User: What surface does this minibinder cover on its target, an Stc1 domain-containing protein from Dikarya?

Target: MSDTTATSVEINDALFCQPHLKEICEDCSFDGREENDAFFGFDPIDREGIEAPSASPNKDGVYQCKKHSSTTCSQCFGWKKQITRSRTAAKKAGKKAGGGSNLY

Starting binder: QLHHPGFYLKLEKLDSSNISEKEYRSVLRKSFYLASKLKRKKIPKSYQTFYETIIIDGKIFRLEIDMNWYPDKNGDYNYPDVIVKFKLIN

Predicted structure:
Amino acid sequence: MSDTTATSVEINDALFCQPHLKEICEDCSFDGREENDAFFGFDPIDREGIEAPSASPNKDGVYQCKKHSSTTCSQCFGWKKQITRSRTAAKKAGKKAGGGSNLY
Amino acid sequence: QLHHPGFYLKLEKLDSSNISEKEYRSVLRKSFYLASKLKRKKIPKSYQTFYETIIIDGKIFRLEIDMNWYPDKNGDYNYPDVIVKFKLIN
């Protein structure tokens, strides 16, 4: 994918839609699963999206966790672990490689 | 440099232009994405070069993606070394 039409933000190495902080957002026409899978070392799979509900921007616009005011919090922003759990659930449900993105 | 479990990727900036850390990270993320897609094509050549153009915040970047597949101990070509060279062209 060489282009995207949705505004996104990066929170501790994972990409989310800017307005809703969702990895998959129909309202934003955004699906970041393939980029995030690739960045964390996974081949893509049709899995549930992760979300960052505990994140808000600080005064510099960098997203931090609400509980610890950390931009790199391993507890709140442990995306690789959350993605791994979502991938395991997708495999149990018989999902195949290739997320729902049509951008290529 | 970041390590991808299925390949090694090195990002090299070819020009002297100033770009922000956010822009550099965006190029890095797109580089992993593009390399991952190209790796999945399972190409039998030991060395290949691909060219991509990406747009980040209105800036146009030209990427040269050099993939070099080496056989593993079992003779499988599953571990490419990837060098992504990029420059700002607008």

Model: It covers an acidic patch surrounding the target's F39. The binder's first helix sets L28 and F32 against that ring, while R25, R29, K30 and R40 pair with the target's E10, D13, E34 and E35. The binder's N-terminal loop lies beside target G41. All structures and effects here come from computed predictions, not measurements.

User: What does P5S do?

Model: It ranks about the same, so the starting design remains the parent, the best design so far. Proline rests against target G41, whereas serine hydrogen-bonds to its backbone. Binder K39 also gains a salt bridge to target D43, without net benefit.

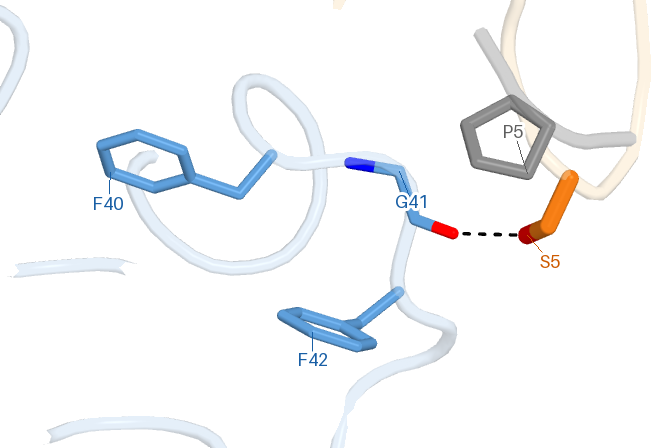
P5S beside target F40, G41 and F42, with the old side chain gray, the new one orange and target residues blue. Throughout, dashed lines are the polar contacts of just the one model drawn; the discussion ignores those that don't recur across predictions.

User: And G6L?

Model: Predicted binding is essentially unchanged, and the parent stays. Glycine has no lasting contact, while leucine reaches target G41, F42 and D43, so covering more surface does not automatically help.

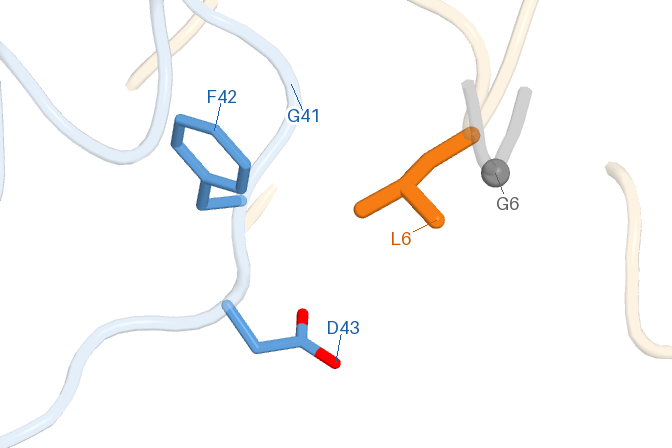
G6L with target G41, F42 and D43.

User: What about P80L?

Model: This is a better predicted binder and becomes the parent. Neither residue holds a target contact. Leucine may suit this strand better, since proline lacks the backbone NH used in sheet pairing.

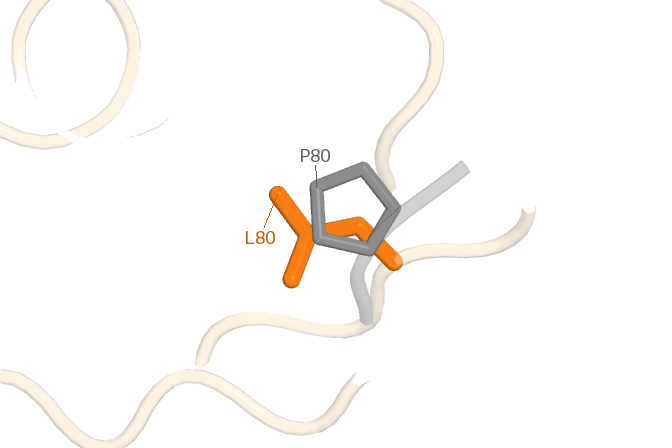
P80L, with no target residue near enough to draw.

User: How do R29P, R40F and I56L fare together?

Model: They rank far worse and are dropped. The variant has no reliable placement. In the parent, R29 pairs with target E10 and E35, and R40 with target E34. Losing both charges and putting proline in a helix are plausible causes that this step cannot separate.

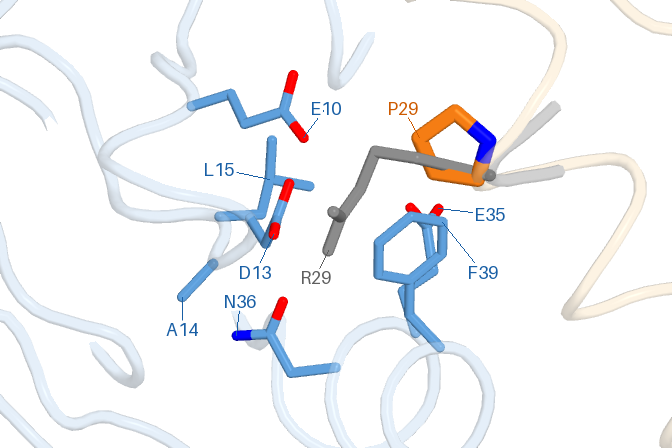
R29P laid onto the parent's pose, with target E10, D13, E35, N36 and F39.

User: What about L34Y with S46T?

Model: The pair is predicted to strengthen binding and is carried forward. Neither position steadily touches the target, before or after. The binder shifts, however, bringing its L2, H4 and R40 against target F39, G41 and D43, respectively, so the benefit may be indirect.

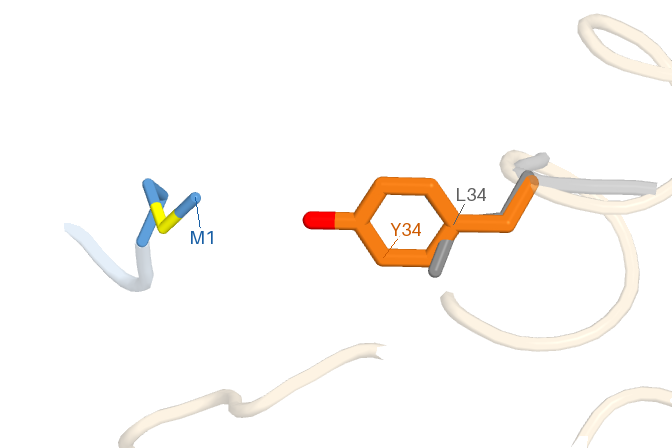
L34Y near target M1.

User: And R29K, Y33W and I56M?

Model: A much weaker binder is expected, with no dependable pose, so the parent stays. Lysine keeps the charge but may not reproduce arginine's network, which includes hydrogen bonds to target N36 and the D13 backbone. Tryptophan may also fit poorly where tyrosine lies against target E34 and E35.

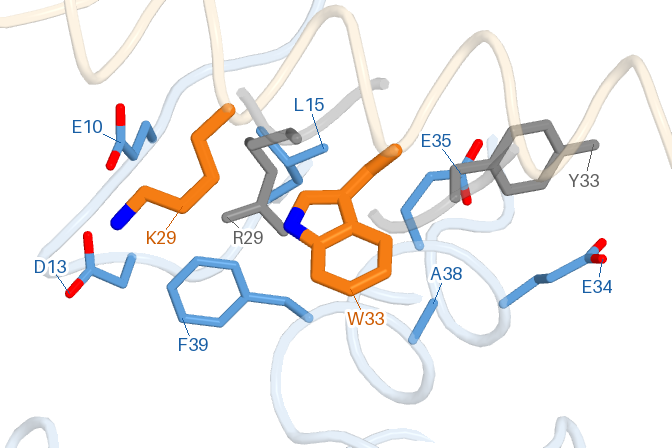
R29K and Y33W with target E10, D13, E34, E35 and F39.

User: What happens with H3E and F32K?

Model: They rank worse and are not kept. Binder position 3 stays out of contact. Lysine still meets target F39 and adds a hydrogen bond to its backbone, but the binder moves, losing packing at its L2, H4 and R25. An aromatic ring may be the better partner for target F39.

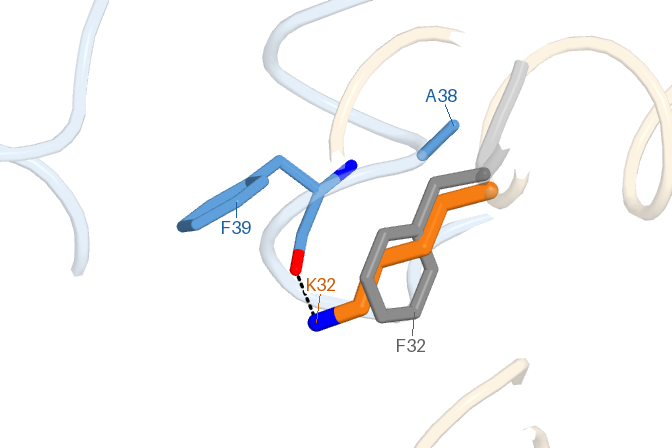
F32K beside target A38 and F39.

User: How about L2I, L28M and R40L?

Model: These are predicted to destabilize the complex greatly and are discarded. In a shifted pose, binder positions 2 and 28 still touch target F39. Leucine at 40 keeps contact with target D43 but loses P44 and the E34 salt bridge, a likely cost, though not an isolated one.

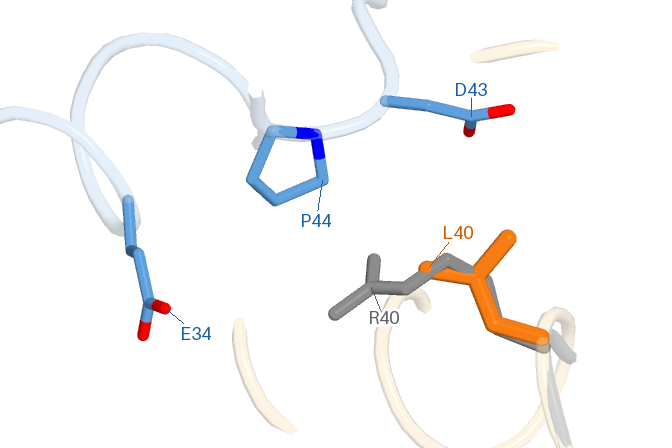
R40L with target E34, D43 and P44.

User: What does I55V do?

Model: The ranking hardly moves, and the parent stands. A glancing contact with target T4 disappears, and a shift takes binder L2 off target F39, suggesting that neither contact matters much.

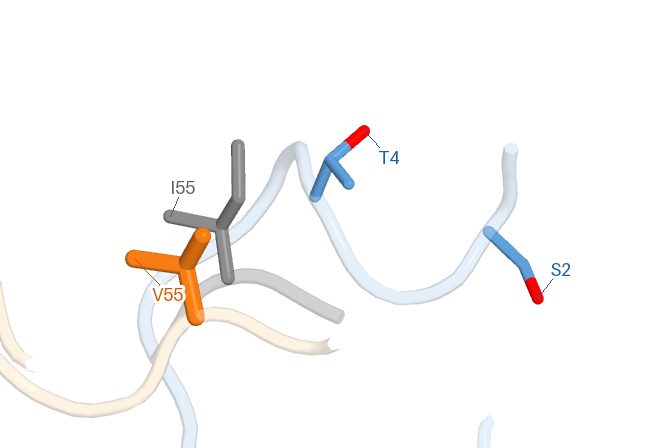
I55V near target S2 and T4.

User: And H4N?

Model: It ranks level with the parent and is not adopted. Histidine lies against target A38 and G41, while asparagine only grazes G41 in a shifted pose. That packing appears dispensable.

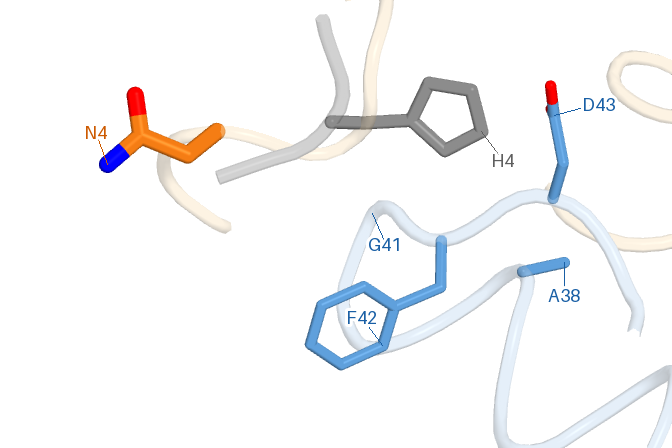
H4N with target A38, G41, F42 and D43.

User: What about I56Q?

Model: This is a poorer predicted binder, so isoleucine stays. Neither residue has a stable target contact, yet binder R29 loses its salt bridge to target E35. A polar substitution in this strand may disturb the fold supporting the helix.

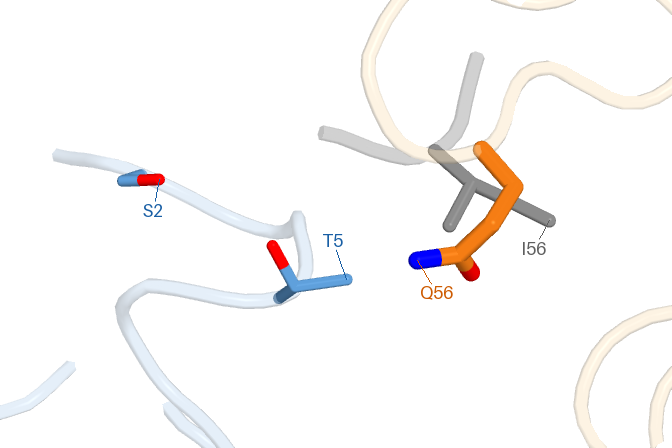
I56Q near target S2 and T5.

User: How does H3D fare?

Model: Expected binding is about the same, leaving the parent in place. Neither histidine nor aspartate engages the target consistently from this loop position.

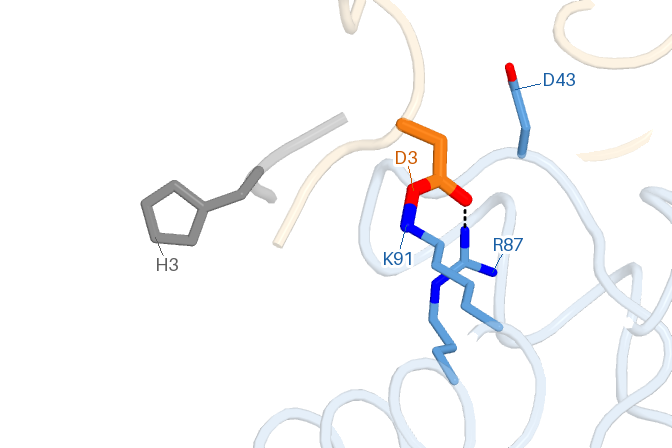
H3D, with the old binder laid onto the new pose, near target D43, R87 and K91.

User: And R25A, Y33L and Y34Q?

Model: They are predicted to weaken binding sharply and are dropped. No trustworthy pose emerges. Alanine cannot make arginine's salt bridges to target E10 and D13, and leucine removes the ring lying along target E34 and E35. Binder position 34 has no lasting contact in the parent, but could contribute indirectly.

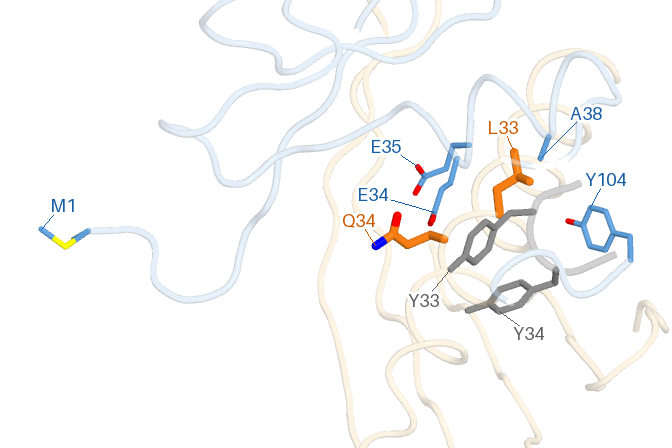
Y33L and Y34Q with target M1, E34, E35, A38 and Y104.

User: What about H3Y with Y33K?

Model: The pair ranks far worse, cannot be placed reliably and is not kept. Since binder position 3 tolerates aspartate, suspicion falls on Y33K. Lysine looks complementary to target E34 and E35, but tyrosine's broad ring may matter more there than charge.

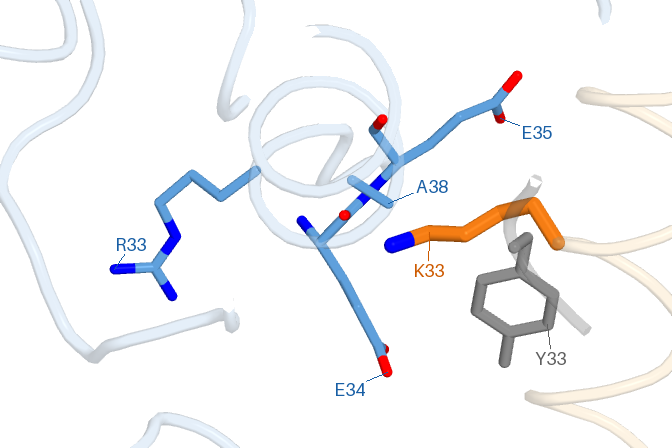
Y33K with target R33, E34, E35 and A38.

User: What follows from H3E, P5L and K30R?

Model: The result is a far poorer predicted binder with an uncertain pose, so the parent remains. Its P5 touches target G41, and its K30 both lies against and pairs with target E35. Arginine preserves that charge, so shape may matter, or the loop substitutions may be responsible.

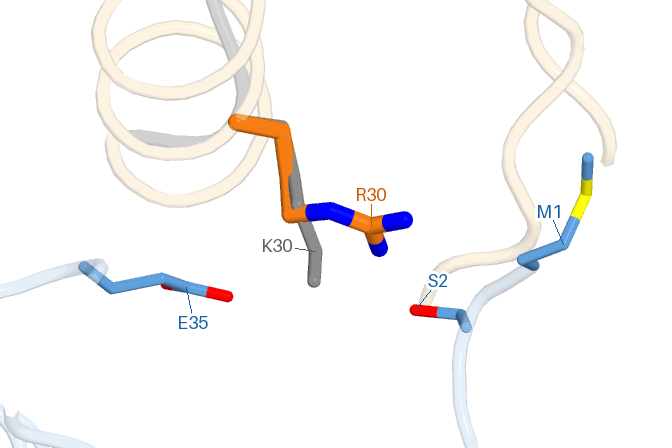
K30R laid onto the parent's pose, with target M1, S2 and E35.

User: How about P5S, G6L and K39R?

Model: Together they are predicted to stabilize the complex, giving a new parent. Serine only brushes target G41, where proline rested, while leucine adds contact with G41, F42 and D43. Arginine forms a salt bridge to target D43 that the previous parent's lysine lacks. The binder shifts, its L2 leaving target F39 and its R40 leaving target D43. Each loop substitution is neutral alone in the starting design, so the gain may reflect K39R or the combination.

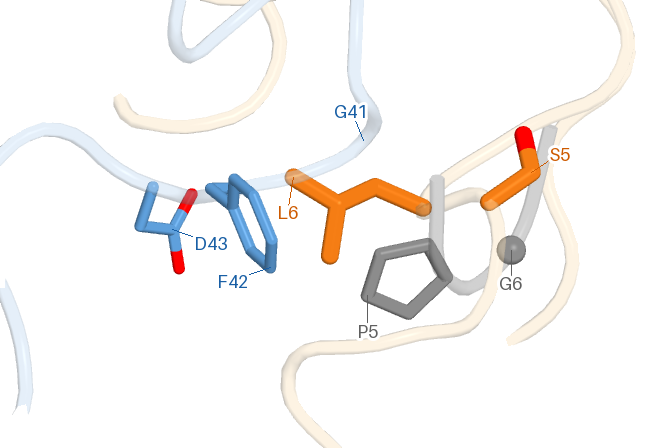
G6L and P5S with target G41, F42 and D43.

User: And H3Q, R29W and F32Y?

Model: This variant is expected to be a far weaker binder and is set aside. Its placement is unresolved. Tryptophan cannot replace arginine's salt bridge to target E10, and tyrosine adds a hydroxyl where phenylalanine meets the target's nonpolar A38 and F39. Either could hurt.

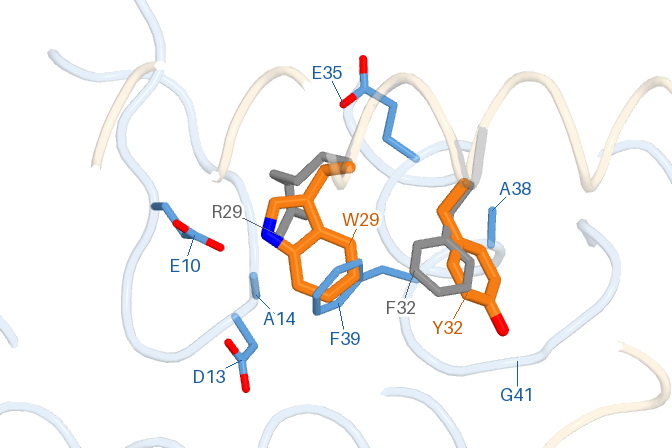
R29W and F32Y laid onto the parent's pose, with target E10, D13, A38 and F39.

User: What about L2M with R29N?

Model: They rank far worse, with no credible pose, and the parent stays. Its L2 has no persistent contact, which points toward R29N. Asparagine is neutral and probably too short to span target E10, D13, N36 and F39 as arginine does.

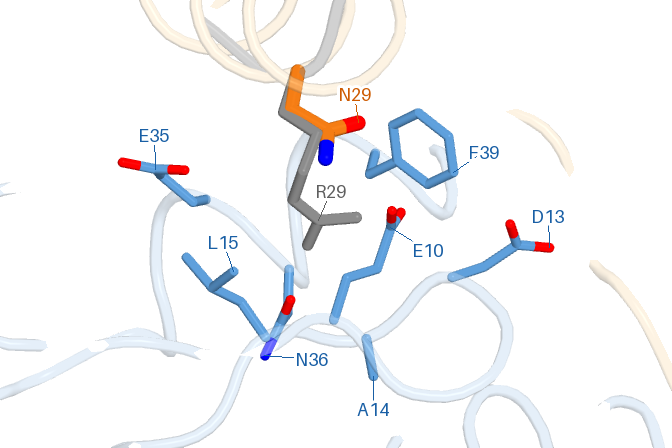
R29N laid onto the parent's pose, with target E10, D13, N36 and F39.

User: What do H4K, K30R and F32K do?

Model: They are predicted to weaken binding and are not retained. Binder position 4 grazes target F42 instead of G41, and position 30 loses target E35, only brushing M1. Lysine at 32 keeps target F39 and hydrogen-bonds to its backbone, but loses A38. As the binder shifts, its loop gains hydrogen bonds to the target backbone, while its L6 and R25 lose some packing. No single substitution can be blamed.

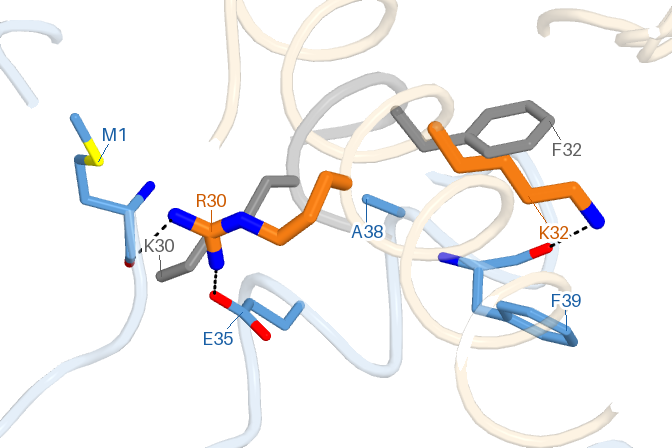
F32K and K30R with target M1, E35, A38 and F39.

User: Which design comes out best?

Model: The one carrying P5S, G6L, L34Y, K39R, S46T and P80L ranks far better than the start and has a confidently predicted interface.

Its sequence is: QLHHSLFYLKLEKLDSSNISEKEYRSVLRKSFYYASKLRRKKIPKTYQTFYETIIIDGKIFRLEIDMNWYPDKNGDYNYLDVIVKFKLIN

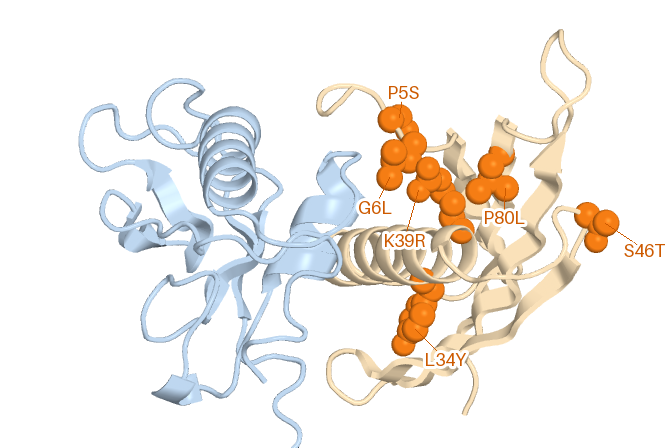
The whole final complex, with the target pale blue, the binder pale orange and side chains that differ from the start as orange spheres.

User: What does this target want from a binder?

Model: The predictions favor a helix with a nonpolar center and positively charged surroundings. Binder L28 and F32 cover target F39, Y33 lays a ring along target E34 and E35, and L6 in the loop covers target G41 to D43. Among the charges, R25 pairs with target E10 and D13, K30 with target E35, K37 and R40 with target E34, and R39 with target D43. Binder R29 combines a salt bridge to target E10 with hydrogen bonds and nonpolar contact. Away from the interface, the predictions favor leucine over proline at binder position 80 and isoleucine over glutamine at 56.

They argue against replacing binder R25, R29, K30, F32, Y33 or R40, even with similar residues, although that evidence comes entirely from combined substitutions. Positive charge appears useful only in the proper places: acidic as this surface is, every variant with lysine in place of the binder's F32 or Y33 ranks worse.